Mutating a nanobody against holo-[acyl-carrier-protein] synthase

The target is holo-[acyl-carrier-protein] synthase from the Bacteroidota/Chlorobiota group.

Target sequence: MIKGIGVDNVDVRRIARTLQQYGERFEQKIFTPEEIVYCRWSPERTAERYAARFAAKEAFAKAIGTGVRLGFRWREVSVGKEKTGRPILYLSGGMAERYGHLRSHISLSHTDDMAIAMIVLEEEL

Starting nanobody, numbered sequentially along the chain: EVQLVESGGGLVQPGGSLRLSCAASGYDDIFDYMGWYRQAPGKGREFVAAIYLVSPPEYADSVKGRFTISRDNSKNTVYLQMNSLRAEDTAVYYCAAKDGPYDPPEYWGQGTQVTVSS

Predicted starting complex, target first:
Amino acid sequence: MIKGIGVDNVDVRRIARTLQQYGERFEQKIFTPEEIVYCRWSPERTAERYAARFAAKEAFAKAIGTGVRLGFRWREVSVGKEKTGRPILYLSGGMAERYGHLRSHISLSHTDDMAIAMIVLEEEL
Amino acid sequence: EVQLVESGGGLVQPGGSLRLSCAASGYDDIFDYMGWYRQAPGKGREFVAAIYLVSPPEYADSVKGRFTISRDNSKNTVYLQMNSLRAEDTAVYYCAAKDGPYDPPEYWGQGTQVTVSS
Repeated sequence: MIKGIGVDNVDVRRIARTLQQYGERFEQKIFTPEEIVYCRWSPERTAERYAARFAAKEAFAKAIGTGVRLGFRWREVSVGKEKTGRPILYLSGGMAERYGHLRSHISLSHTDDMAIAMIVLEEEL
Repeated sequence: EVQLVESGGGLVQPGGSLRLSCAASGYDDIFDYMGWYRQAPGKGREFVAAIYLVSPPEYADSVKGRFTISRDNSKNTVYLQMNSLRAEDTAVYYCAAKDGPYDPPEYWGQGTQVTVSS
């Protein structure tokens, strides 16, 4: 049974400006070490990769119903990749305790200027 | 200890302008959210404007086009430029901040009075 759906889009240029303004403080506030390593690996794609991960975290927050499920933390929701290159979500801390029993599905897409993420949460038997 | 200190309030005629400032101290990180709320006598505290790390600024419908929120590049001060002020803008204006993008504001200033009268 589907328990929630979230979608979000993020302007890559806003990520780039925020990254320029705050640097490492922004990265460490929002992203896990694993996400930072991945995003920084390709310098010309760093802002795009951060934008996709930021959109995914926002989409997750929408999928859990942020008004009902307060306590969201940026770094407790992390985007990784399977060997096939398919994105997956990892939860930790409070997010894992509350929502780790749900199966998550994630899809990412982008243009040069915008990243979009969609998340579907479903209850398993 | 985190402290938010508002300044720039005062008495102004209808149609006038004021610029409020909020300086944050005692916080070693950056806030997910800084914003302004206001409370008129006998009314509840209502949202006015917010500025985020990434998302575009938000405004209450009643102030769109007249108020502009901005942040100092040195990053611990937010401003509210209030133009075309009206009597209904009379209120105590509070600065608010939070860490945690969906939590209620955690830190509040003491407020600054804005009075718009003929």

Every structure here, and every gain, loss or tie in binding, is a computed estimate rather than a measurement.

Should D29S+I30R be avoided? Yes, predicted binding drops sharply. In the template, the best design so far, these CDR1 residues hydrogen-bond through backbone atoms to target R25 and K29, and binder I30 rests against target Y22 and K29. The variant cannot be placed reliably on the target. Removing an acid and adding an arginine beside basic residues may be the trouble, but the mutations are not tested apart.

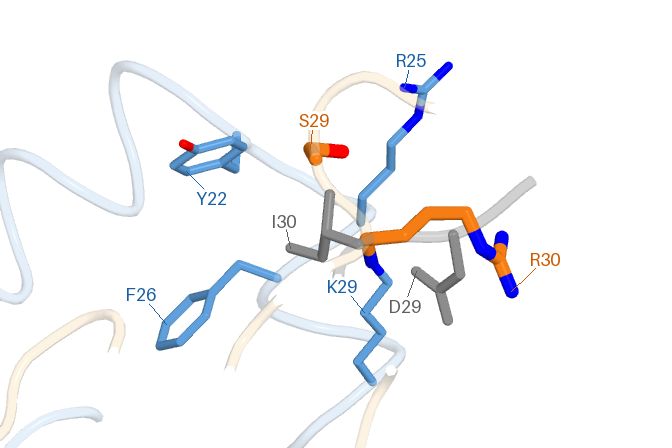
D29S+I30R near target Y22, R25 and K29, with old side chains gray, new ones orange and target residues blue. Each close-up shows one of several predicted models, with close polar atoms joined by dashes; a bond that most other predictions lack is treated as absent in the text.

Does S55F+D103E strengthen or weaken the complex? It weakens the modelled complex greatly, leaving no dependable binding position. Binder S55 in CDR2 only grazes target R14 and E58, while D103 in CDR3 forms a salt bridge with target R73 and a hydrogen bond to the G71 backbone. Phenylalanine may suit its charged surroundings poorly, or the longer glutamate may miss aspartate's partners.

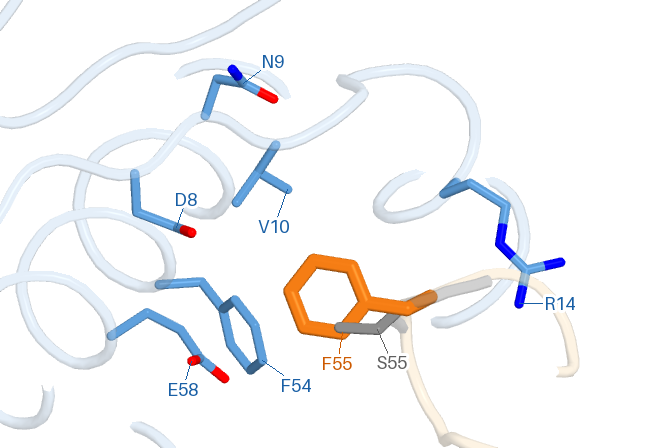
S55F with target D8, R14, F54 and E58.

Is it true that the I30L+L53V variant and the template bind about equally? No, the variant is predicted to bind far worse, and its placement is uncertain. Binder I30 and L53, in CDR1 and CDR2, both lean on target Y22 and K29, and L53 makes a backbone hydrogen bond with target T18. Both positions stay hydrophobic, which suggests that shape matters at this shared patch.

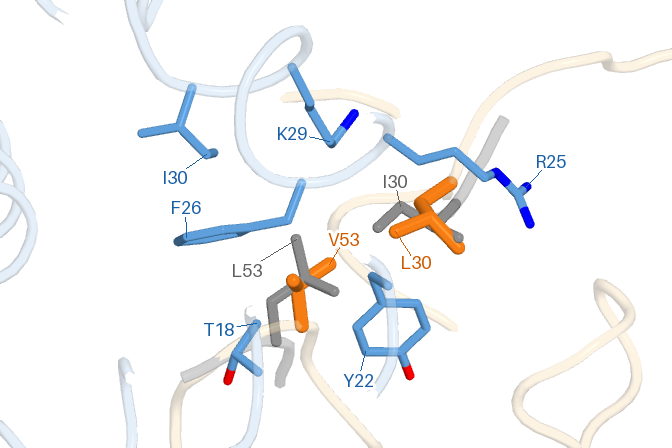
I30L+L53V with target T18, Y22, F26 and K29.

What does V54I do to the interaction? Nothing notable; the predicted interaction holds. Binder V54 in CDR2 sits against target I15, F26 and F54. Isoleucine keeps these contacts and reaches target T18, while binder L53 newly meets target T18 and F26. This hydrophobic site apparently has room for an extra carbon without rewarding it, so the template keeps valine.

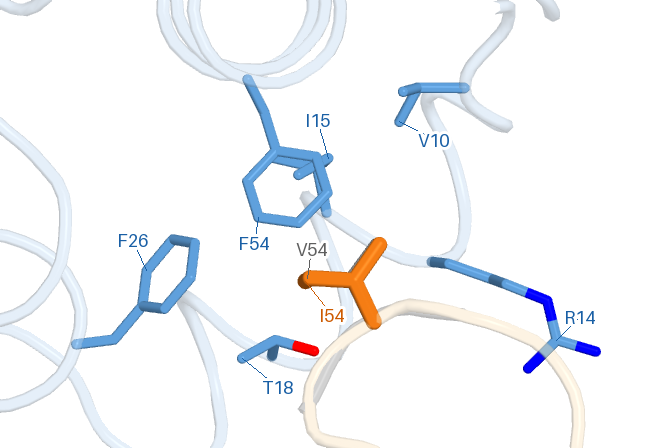
V54I with target I15, T18, F26 and F54.

Is I30P+L53V favourable or unfavourable? Strongly unfavourable in the prediction, with no trustworthy arrangement of the complex. Proline restricts the CDR1 backbone where binder I30 hydrogen-bonds to target K29, and valine has less reach than leucine toward target Y22. L53V is common to this loss and that of I30L+L53V, but both also replace binder I30, so the blame cannot be assigned.

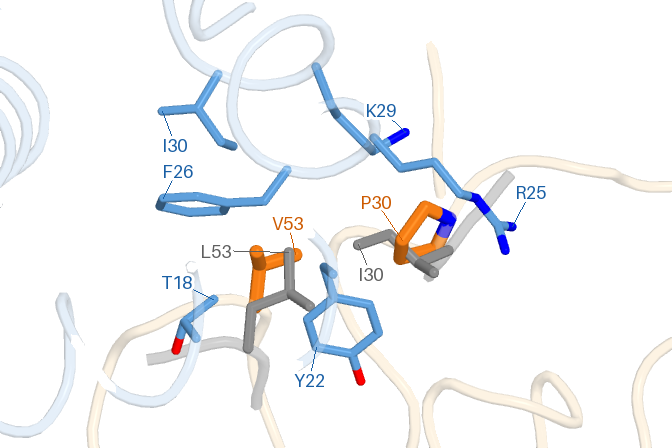
I30P+L53V with target T18, Y22, F26 and K29.

Should V54I+P101Y be avoided? Yes, computed binding falls steeply, and the variant finds no convincing position. Since V54I alone is neutral, P101Y is the likely cause. Binder P101 in CDR3 lies against target F72 and W74. Tyrosine may be too large there, or the loop may need proline's stiffness.

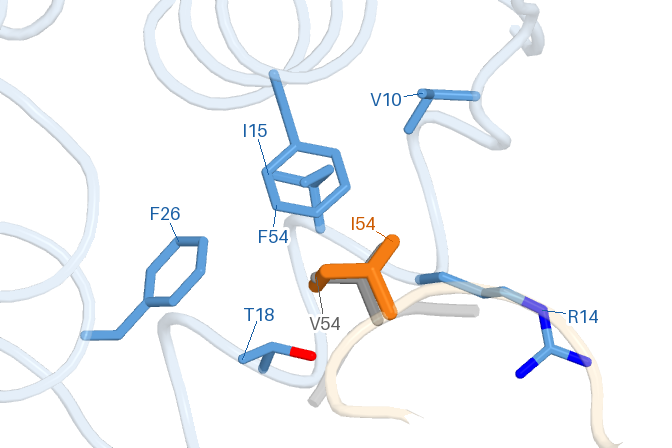
V54I with target I15, T18, F26 and F54.

Does Y102S strengthen or weaken the complex? It is predicted to weaken it. Binder Y102 in CDR3 hydrogen-bonds to target E58 and lays its ring against target A61 and F72. The variant's contacts cannot be read with confidence, but serine is probably too short to cover that surface or bring its hydroxyl to the acid.

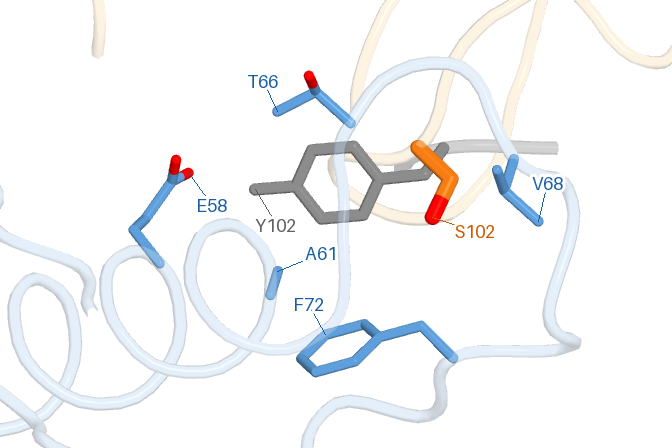
Y102S with target E58, A61 and F72.

True or false: the Y33E+S55R variant and the template bind about equally? False; the variant is predicted to bind better and becomes the template. Binder position 33 in CDR1 makes no lasting target contact before or after. At position 55, a glancing serine gives way to an arginine that forms a salt bridge with target E58, and the binder's framework residue N73 now meets target Q21. The charge pairing is a plausible explanation, although Y33E may contribute indirectly.

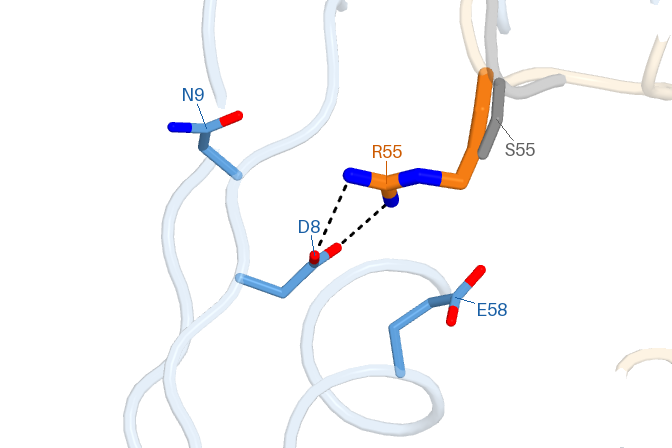
S55R with target D8, N9 and E58.

What does D28E+D32K do to the interaction? It loosens the predicted interaction considerably. In CDR1, binder position 28 merely brushes target R25 with either acid. Binder D32 has a salt bridge with target K29 and a hydrogen bond to W74; lysine gives up both, only resting on W74 and pairing with target E58. Binder Y102 loses its bond to E58, and P101 its contact with W74. CDR1 gains other contacts with target R25 and K29, but the new lysine seems to disturb more than these replace.

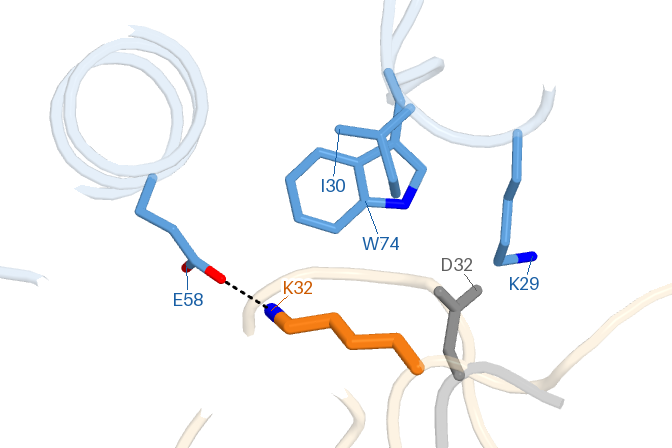
D32K with target K29, I30, E58 and W74.

Is P57K+D99I favourable or unfavourable? Unfavourable, by the prediction. Binder P57, at the edge of CDR2, skims target R14, and lysine makes no stable contact. In CDR3, isoleucine cannot keep the salt bridge from D99 to target K29. Binder I30 and D32 also lose their close fit against K29, with I30 turning to target R25. A looser hold around K29 may explain the drop, though losing the proline could matter too.

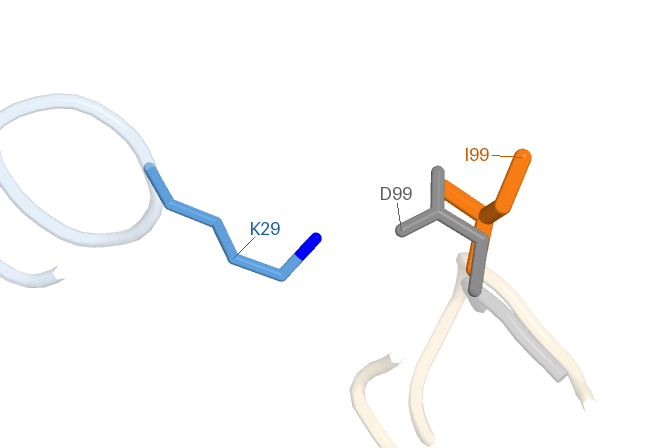
D99I with target K29.

Should L53Y+P101I be avoided? Yes, expected binding drops a long way, and no reliable complex emerges. Tyrosine adds bulk where binder L53 meets target Y22 and K29, and isoleucine removes the proline ring lying on target F72 and W74. The result echoes the loss with V54I+P101Y and fits a need for proline, but either mutation could be responsible.

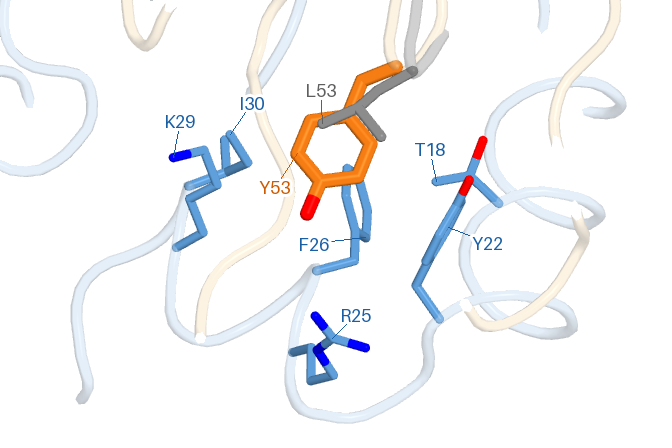
L53Y with target T18, Y22, F26 and K29.

Does Y52G+G100Y strengthen or weaken the complex? It strengthens the modelled complex, and both mutations enter the template. Binder position 52 in CDR2 stays without steady target contact. In CDR3, Y100 lies against target R73, where glycine offered nothing, and aromatic rings pair well with arginine's flat, charged tip. Binder I30 gains contact with target R25, L53 with F26, and R55 with the N9 backbone. The tyrosine and a resettled CDR2 may both help. The gain comes even though binder D32 and D99 lose their salt bridges with target K29.

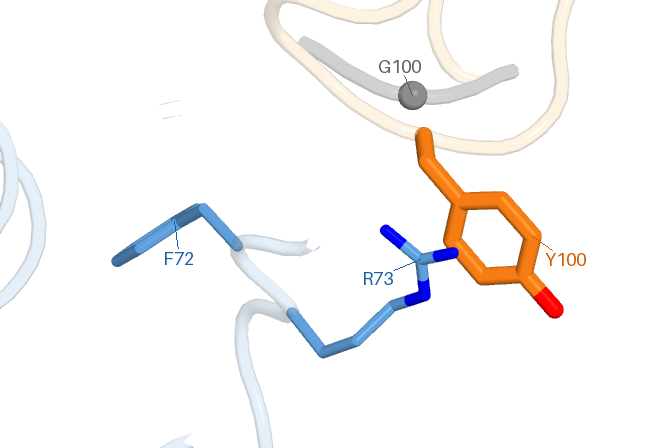
G100Y with target F72 and R73.

True or false: the R55K variant and the template bind about equally? True, according to the prediction, so arginine stays. In this template, binder R55 forms salt bridges with target D8 and E58 and hydrogen-bonds to the N9 backbone. Lysine keeps D8 and N9, loses E58 and rests against target F54. A long, positive side chain in this acidic area seems to matter more than the particular bridge to E58.

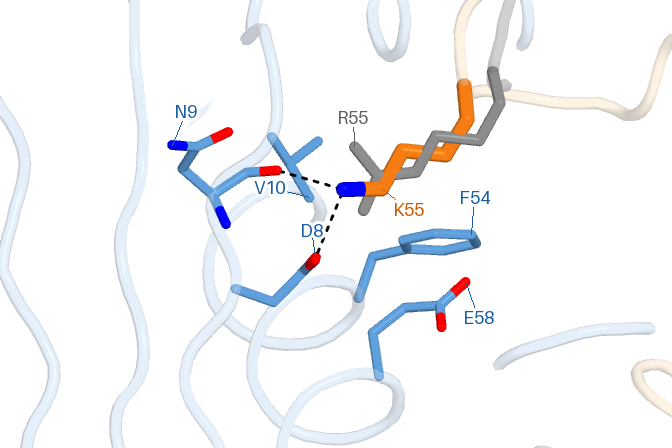
R55K with target D8, N9, F54 and E58.

What does D32V+V54Y do to the interaction? It loosens the computed interaction drastically, leaving the nanobody's position unresolved. Valine cannot make the side-chain hydrogen bond from binder D32 to target W74. At binder position 54, tyrosine may overfill the site formed by target I15, F26 and F54, which accepts the smaller isoleucine. Either could account for the loss.

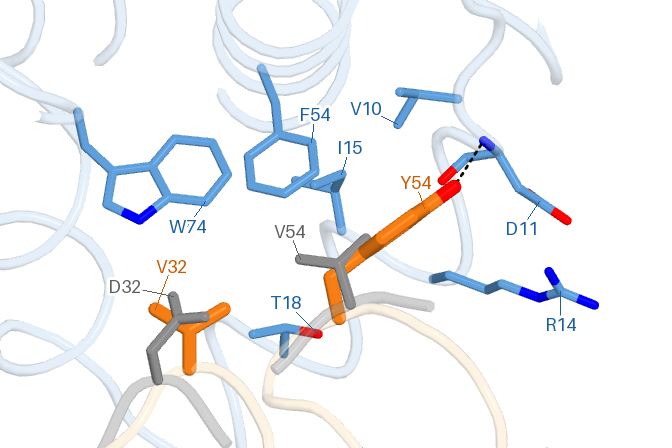
D32V+V54Y with target I15, F54 and W74.

Is E106R favourable or unfavourable? Favourable in the prediction, and it joins the template. Binder position 106 in CDR3 has no persistent target contact as glutamate or arginine, so the contacts do not explain the gain. An effect on loop shape or overall charge is possible.

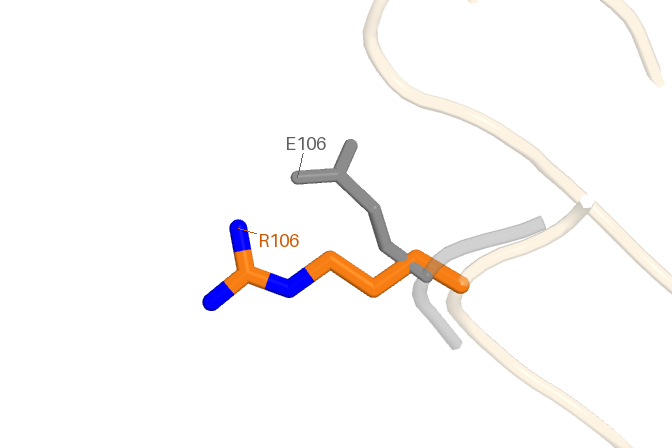
E106R, with no target residue close enough to be drawn.

Should D32E+D103P be avoided? Yes, predicted binding drops heavily. Binder E32 touches target W74 without aspartate's hydrogen bond and brings its negative charge near target E58. Binder P103 loses the hold that D103 has on target L70, G71 and R73, and binder Y100 also leaves R73. Binder D29 gains a salt bridge with target K29, but D29 and D99 lose their backbone bonds to target R25 and K29. Both mutations remove specific polar interactions, so both probably cost something.

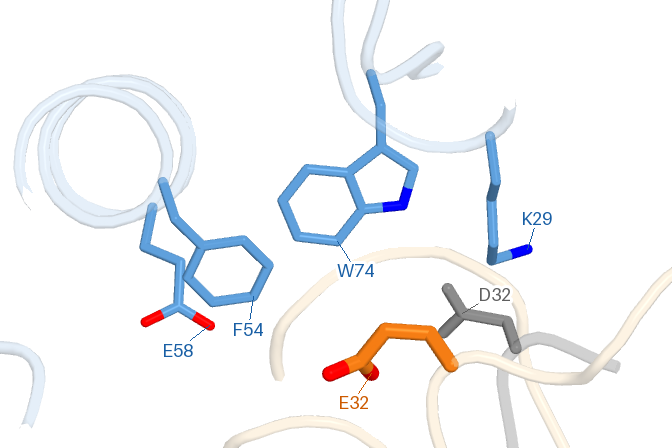
D32E with target K29, E58 and W74.

Does L53Y+Y100K strengthen or weaken the complex? It weakens it markedly in the model. Binder Y53 keeps leucine's contacts and adds target I30, so it can be accommodated, although CDR1 shifts, trading snug contact with target K29 for salt bridges. Binder K100 replaces the ring on target R73 with a nearby like charge. That repulsion is the more obvious suspect, but L53Y is not cleared.

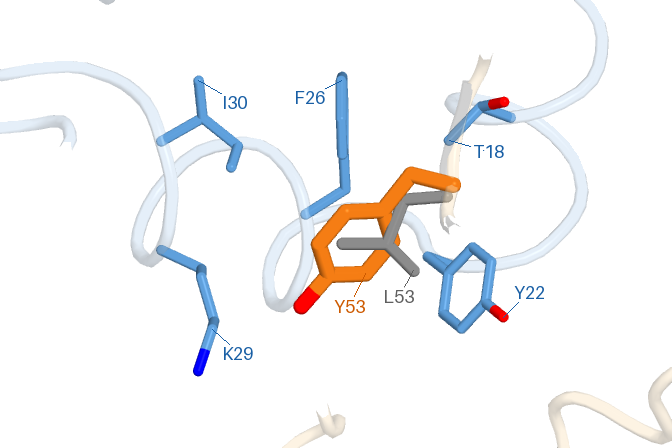
L53Y with target T18, Y22, F26, K29 and I30.

True or false: the R55I+Y102F variant and the template bind about equally? False; the variant is predicted to bind far worse. Binder I55 loses arginine's salt bridge with target E58 and only grazes target F54. Binder F102 keeps the ring contacts with target A61, R69 and F72 but has no hydroxyl for E58. The acid thus loses both partners, a likely reason for the drop, though each mutation's share is unknown.

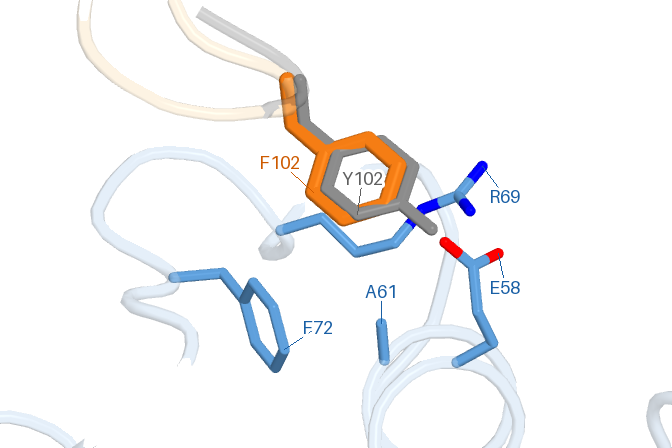
Y102F with target E58, A61, R69 and F72.

The best design overall carries Y33E+Y52G+S55R+G100Y+E106R. It is predicted to bind far better than the starting nanobody, with a confidently modelled interface.

Its sequence: EVQLVESGGGLVQPGGSLRLSCAASGYDDIFDEMGWYRQAPGKGREFVAAIGLVRPPEYADSVKGRFTISRDNSKNTVYLQMNSLRAEDTAVYYCAAKDYPYDPPRYWGQGTQVTVSS

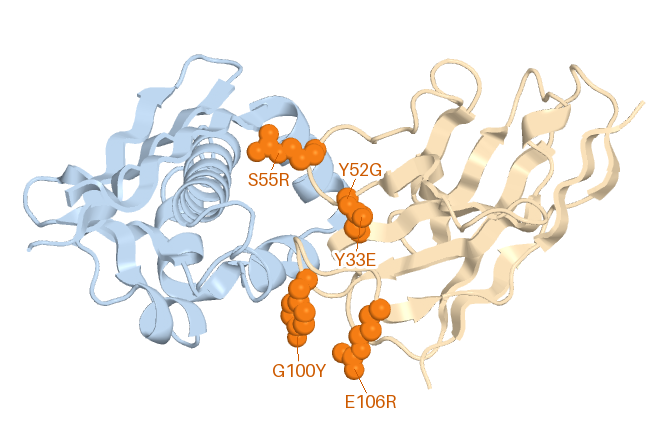
The whole final complex, with the target pale blue, the binder pale orange and side chains that differ from the start as orange spheres.

The predictions favour a binder that fits the target's helical surface with moderately sized hydrophobic side chains: binder I30 and L53 against target Y22 and K29, and valine or isoleucine at binder position 54 against target I15, F26 and F54. Around target E58 and D8, they favour arginine or lysine at binder position 55, together with Y102, whose ring covers target A61 and F72 while its hydroxyl reaches E58. Along the target loop from R69 to R73 and at neighbouring W74, they favour an aromatic ring at binder position 100, proline at 101 and short acids at 32 and 103. They also favour R106, for reasons the contacts do not reveal, and keeping D99 near target K29.

The predictions disfavour shrinking binder Y102, leaving target E58 without a polar partner, and putting like charges beside target E58 or R73. Even conservative swaps at binder positions 30, 32, 53 and 103 appear in large predicted losses. Most of these preferences come from paired mutations, so they are firmer for the combinations than for any single residue.